Student: The site I'm looking at features a phenylalanine on a helix of 3-dehydroquinate dehydratase from Bacillus subtilis. The binder is a nanobody, numbered sequentially and not by an antibody scheme.

The target is: MPHFLILNGPNVNRLGSREPEVFGRQTLTDIETDLFQFAEALHIQLTFFQSNHEGDLIDAIHEAEEQYSGIVLNPGALSHYSYAIRDAVSSISLPVVEVHLSNLYAREEFRHQSVIAPVAKGQIVGLGAEGYKLAVRYLLSQQGGESR

The starting design is: QVQLVESGGGLVQAGGSLRLSCAASGLTLSPNSMAWFRRAPGKEREFVAAIFAIRDRTYYADSVKGRFTISRDHAKNTVSLQMNSLRPEDTAVYYCAASPGVSASYYYDEDEYLYWGQGTRVTVSA

Backbone model:
């Protein structure tokens, strides 16, 4: 049974109350409940972890290599400047799909660049919580052990 | 569906020990985080300990650090709370809780947990 880590960075725990015109009113708990049902229907396992602390995310990325088949990473603002997260992603062999709920290119200019994207498998931007499901479907499609 | 069932509660003298257990069952469940909360008579429910699916990372309320140990058996899908050096103020109904996602910043907040057991009573006599 495939098992993926859904890793959420700083401020993602504020979804639902934070900037609802940008992120909508779904809370992180709402998203995770929906993803849990989605995973059940696909006969896969998802593990969720959120932290506002860079070190926690780094440790989770390192530890994931022994326990999971892939990572869906919503790093929050760390995407734009954290070479520490970039190096953590680079240091493991698991595919990592970077996800952002909002369209970053319609926001402040500093959000237009990801230092993580060059070492990620790919990036999904601006599609709301559906981005998590798309990332999971991609990771599931890669089960069988080959990059194509 | 997830079901949580606590066991191991009872009466114990101050300074004694108890081990609580929580069995989780359901469809092919991926348990993310599990926790113990407690409610003392006349008080609000409060956080005791949590264990995250990521490398079984553990968190404790200050009042129980060094006395209580949370652990998990992934194969049996159970979580345990070893309670040592018990005090009368540890008297409470203890609840097992679980959720697919819990923030590392809010692991102590009961609103982070979706599934709850019925509770097991622990009484610590002076």

How does the nanobody meet that phenylalanine?

Tutor: That is target F36, and binder L29 in CDR1 and P100 in CDR3 rest against it. Nearby, binder N32, S103 and A104 hydrogen-bond to the target strand from T47 to Q50, while F52 and I54 in CDR2 contact target F49. These structures, and every gain or loss in binding we discuss, come from computation and not from experiment.

Student: What does G101Y do in the binder's CDR3?

Tutor: Predicted binding is far weaker. The glycine only grazes target E32 and F48, and with tyrosine the nanobody has no reliable placement. There may be no room for a ring, or the loop may need glycine's flexibility. The starting sequence remains the working design.

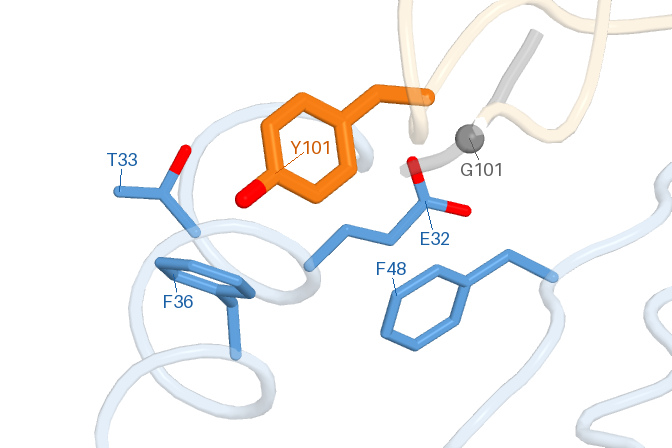
G101Y is shown near target E32, T33, F36 and F48, with the old side chain gray, the new one orange and target residues blue. The close-ups each come from a single predicted structure, whose polar contacts are dashed; only those that persist from model to model count as bonds in the text.

Student: And A104I, further along that loop?

Tutor: It ranks lower and is dropped. Binder A104 lies against target F49 and makes a backbone-to-backbone hydrogen bond with Q50. Isoleucine branches close to the backbone and might disturb that pairing, but the variant's pose is too uncertain to tell.

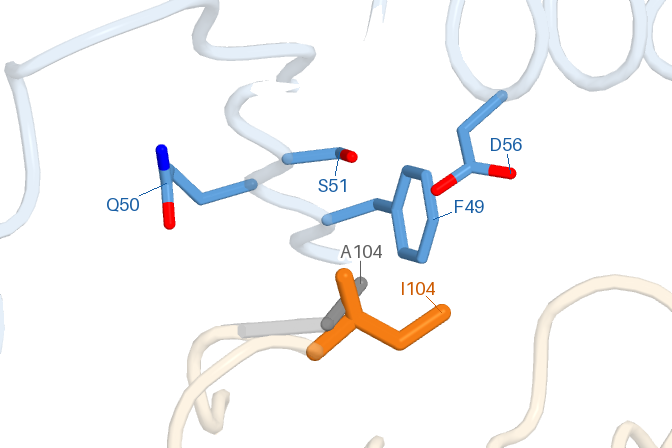
A104I is shown with target F49, Q50, S51 and D56.

Student: What about L29S in CDR1, I54F in CDR2, and D111S and E112R in CDR3, all together?

Tutor: Predicted binding is far stronger, and this becomes the working design. Binder position 29 gives up target F36, and the serine instead touches Q45 and hydrogen-bonds to E40 through both backbone and side chain. The backbone of binder T28 also bonds to that glutamate. Binder F54 keeps the isoleucine's contacts with target L5, F49 and A60 and adds T47, so the ring plausibly fills this largely hydrophobic patch better.

Binder R112 gains a hydrogen bond to target T29, while position 111 has no lasting contact either way. Packing from binder R55 to target E63 and from binder Y106 to target N13 is lost. No single substitution can take the credit.

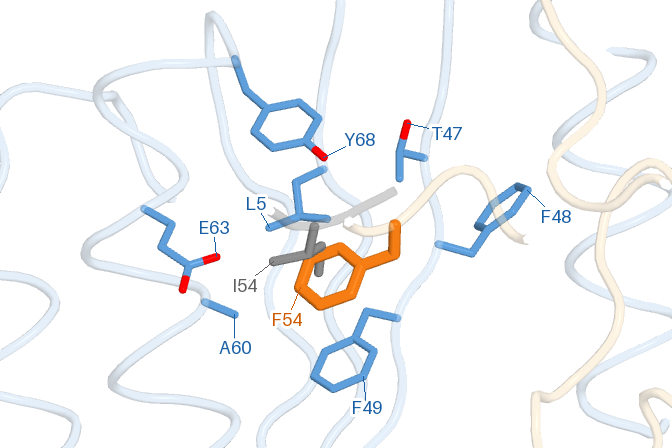
I54F is shown among target L5, T47, F49 and A60.

Student: How does Y106E in CDR3 fare?

Tutor: It is expected to hurt, so the tyrosine stays. Binder Y106 has no persistent contact here, whereas the glutamate hydrogen-bonds to target T29, and binder R57 gains a salt bridge to target D56. However, CDR1 loses hydrogen bonds to target E40, Q45 and L46, which may outweigh those gains.

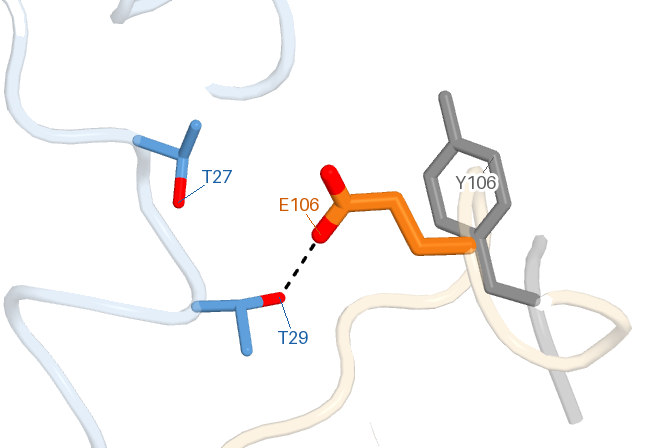
Y106E is shown beside target T27 and T29.

Student: What happens with F52L in CDR2?

Tutor: The calculation strongly disfavors it, and F52 is kept. Local contacts don't explain this, since the phenylalanine has no stable target contact in the working design and the leucine reaches target F49. Elsewhere, binder R55 gains a salt bridge to target D59, but binder S29 and S30 lose hydrogen bonds to target E40 and Q45. Perhaps the ring helps position the loops.

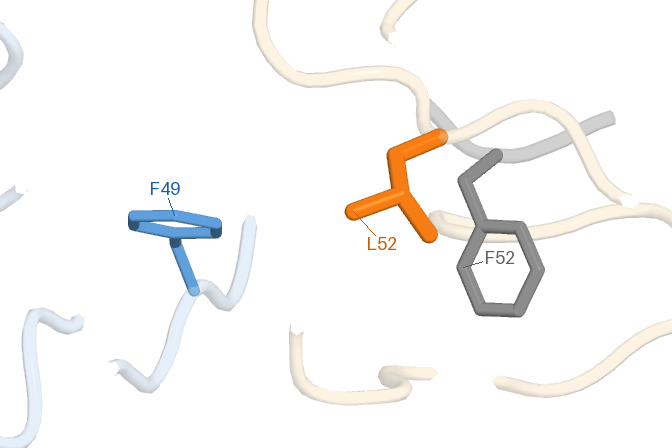
F52L is shown next to target F49.

Student: Suppose the binder takes S29F, N32L, F54I and P100V.

Tutor: That variant ranks far lower and is set aside. The pose shifts, and binder F29 leans on target F36 and Q45 without the serine's bonds to E40. Binder L32 lies along the target strand but lacks the asparagine's bonds to the L46 and F48 backbone. Binder I54 loses target L5 and T47, although V100 gains a backbone bond to target F48. Undoing S29 and F54 may be the cost, but the effects can't be separated.

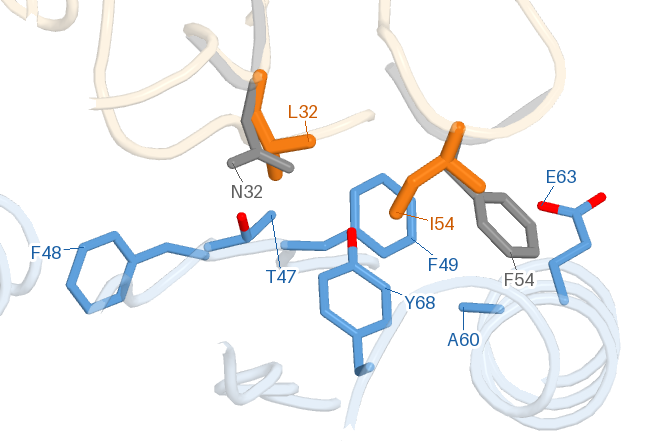
F54I and N32L are shown with target T47, F48, F49 and A60, with the old binder laid onto the new pose.

Student: And S29L, F54A, R57M and V102L as a group?

Tutor: It underperforms badly in silico, so the working design stands. There is no trustworthy pose from which to read new contacts. Leucine lacks the hydroxyl that bonds to target E40, and alanine is probably too small for the patch around target L5 and F49. Binder R57 and V102 have little or no contact to lose, though their substitutions could still matter.

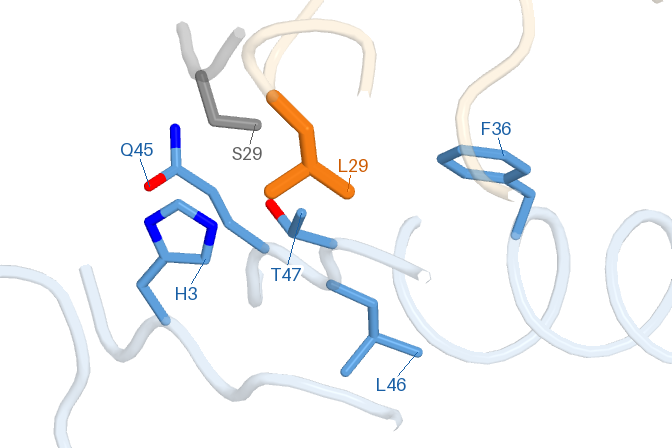
S29L is shown near target H3, F36 and Q45, with the old binder superimposed on the new pose.

Student: What does S105D do in CDR3?

Tutor: Predicted binding is essentially unchanged. The serine has no regular partner in this design, and the aspartate hydrogen-bonds to target N13. That bond may only repay the cost of taking water away from a charged group. The serine stays.

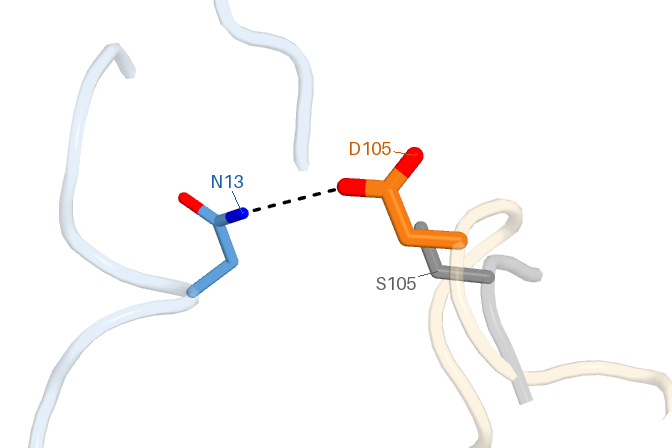
S105D is shown with target N13.

Student: How about P31D, R55N, R57V and L114Q, spread over the binder's three loops?

Tutor: Together they are expected to hurt greatly, and none is carried forward. The variant can't be placed with confidence. Asparagine can't keep the salt bridge from binder R55 to target E63, which is one possible cause. Binder P31 only brushes target F36, and binder L114 target T33 and Q37, while R57 has no sustained contact. Losing the proline could also loosen CDR1.

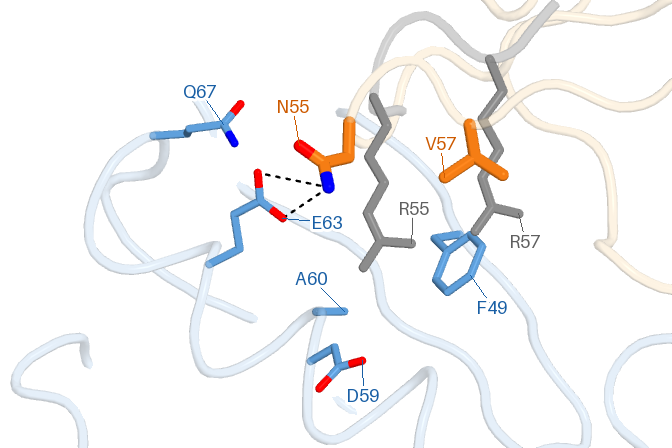
R55N and R57V are shown with target F49, D59, A60, E63 and Q67.

Student: What does N32L in CDR1 do alone?

Tutor: It ranks higher and joins the working design. The asparagine's bonds to the backbone of target L46 and F48 go, and the leucine settles against target F36 as the pose shifts. Binder S30 now touches F36 too and bonds to the target L46 backbone, while binder L27 leaves F36. A hydrophobic side chain seems to suit that ring, with a neighbor taking over some polar work. This substitution also belongs to an earlier group that ranks far lower, so a group's result is no verdict on each member.

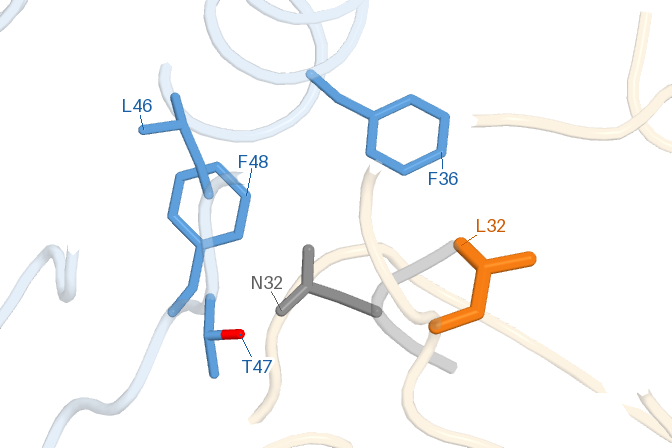
N32L is shown with target F36, L46, T47 and F48.

Student: Back in CDR3, what about A104Y?

Tutor: It ranks about level, and the alanine is retained. Alanine now only skims target Q50, whereas tyrosine contacts target S51 and H53 and hydrogen-bonds to the histidine. The added contacts bring no clear predicted gain. Size alone therefore seems not to explain A104I, though that variant has a different background.

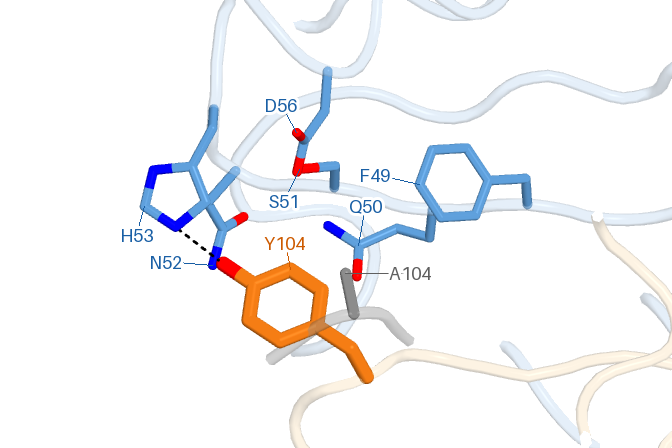
A104Y is shown beside target Q50, S51, N52 and H53.

Student: What if CDR3 takes P100V, Y106E, R112E and L114D at once?

Tutor: The calculation has no real preference, so the working design is unchanged. Binder V100 keeps target F36 and F48 and adds E32, and binder E106 hydrogen-bonds to target N13 in place of the tyrosine's packing. Meanwhile, binder E112 loses the bond to target T29, and D114 hardly reaches target T29 and T33, where leucine sits. Gains and losses may cancel.

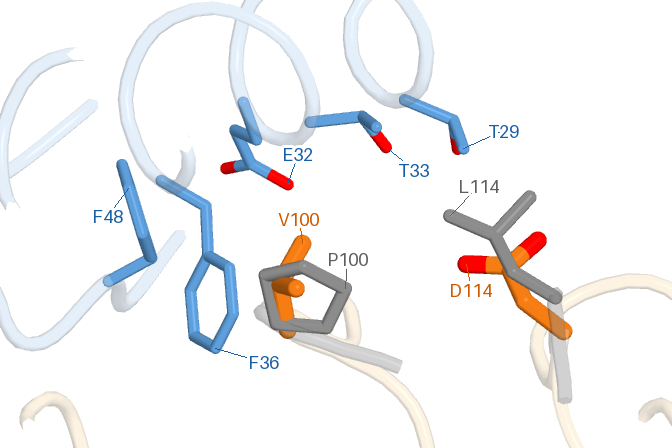
P100V and L114D are shown with target T29, E32, T33, F36 and F48.

Student: And P100L by itself?

Tutor: Predicted binding is weaker, and the proline stays. Leucine keeps target F36 and F48 and adds E32 and T33, but binder L114 loses its hold on T33, and binder R55 moves its salt bridge from target E63 to E66. Since valine appears tolerated in the previous group, the longer leucine may crowd this spot.

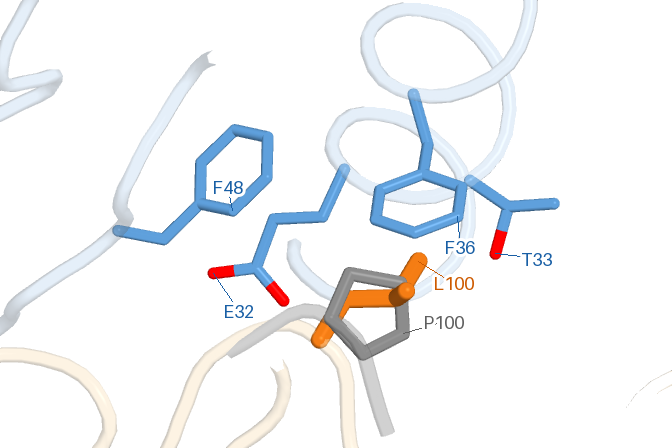
P100L is shown against target E32, T33, F36 and F48.

Student: What comes of Y106D?

Tutor: It is slightly favored and enters the working design. The tyrosine rests on target N13, while the aspartate has no lasting contact, and binder V2 in the framework gains a contact with target F36. The contacts don't clearly explain this small gain. Negative charge alone is an unlikely reason, because Y106E ranks lower in an earlier background.

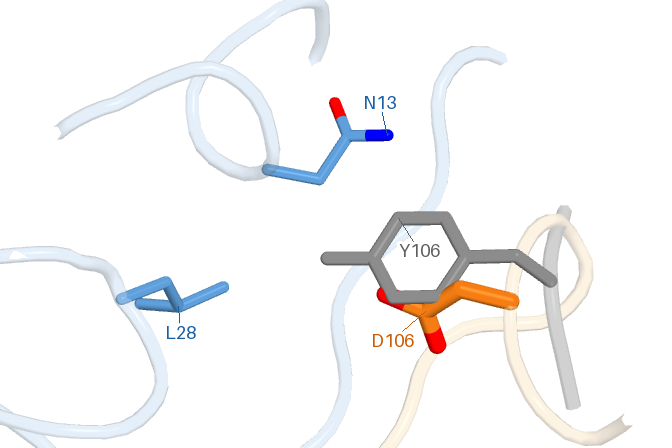
Y106D is shown near target N13 and L28.

Student: How do L27H, S29K, F52M and P100V fare together?

Tutor: They underperform in silico and are not adopted. Binder K29 keeps the backbone bonds to target E40 and Q45 and forms a salt bridge with E40, but binder H27 loses most of the leucine's contact with that glutamate. Binder M52 still meets target F49, while V100 loses target F48 and binder V2 leaves target F36. The lost packing may outweigh the salt bridge, though no substitution is isolated.

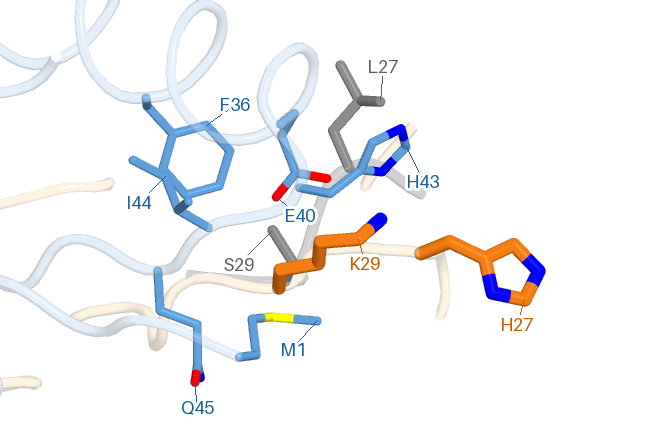
S29K and L27H are shown with target M1, F36, E40, H43 and Q45.

Student: Which design comes out best overall?

Tutor: The one carrying L29S, N32L, I54F, Y106D, D111S and E112R. Its predicted binding is far stronger than the starting design's, and its interface is modelled with confidence.

Its sequence is: QVQLVESGGGLVQAGGSLRLSCAASGLTSSPLSMAWFRRAPGKEREFVAAIFAFRDRTYYADSVKGRFTISRDHAKNTVSLQMNSLRPEDTAVYYCAASPGVSASDYYDESRYLYWGQGTRVTVSA

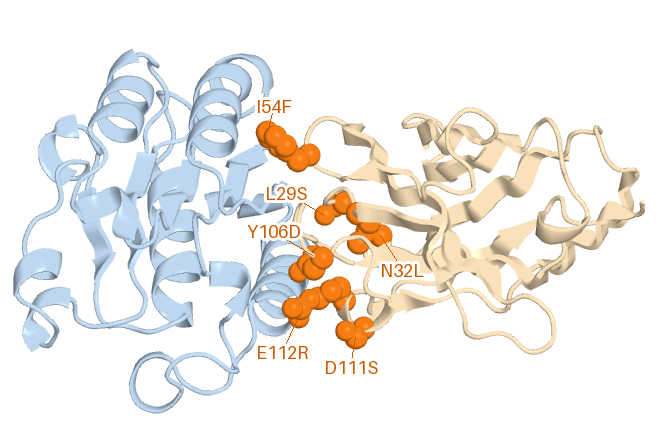
The whole final complex is shown with the target pale blue, the binder pale orange and the side chains that differ from the start as orange spheres.

Student: So what does this target want from a binder?

Tutor: The predictions favor hydrophobic cover for target F36, particularly leucine at binder position 32 and a compact proline at 100, which also meets target F48. They favor a CDR1 that hydrogen-bonds to target E40, Q45 and L46, here through the small polar residues T28, S29 and S30, often by their backbones. Around target F49 they favor aromatic rings at binder 52 and 54, with R55 nearby to pair with target E63. Single substitutions support L32, F52 and P100, whereas the case for S29, F54 and R55 rests on groups and contacts.

They disfavor tyrosine at binder 101, isoleucine at 104, and leucine at 52 or 100. At 106, aspartate is slightly favored, but glutamate alone is disfavored. Extra hydrogen bonds from binder 104 or 105 bring no clear predicted benefit, and new contacts that come at the expense of CDR1's hydrogen bonds around target E40 tend to rank lower.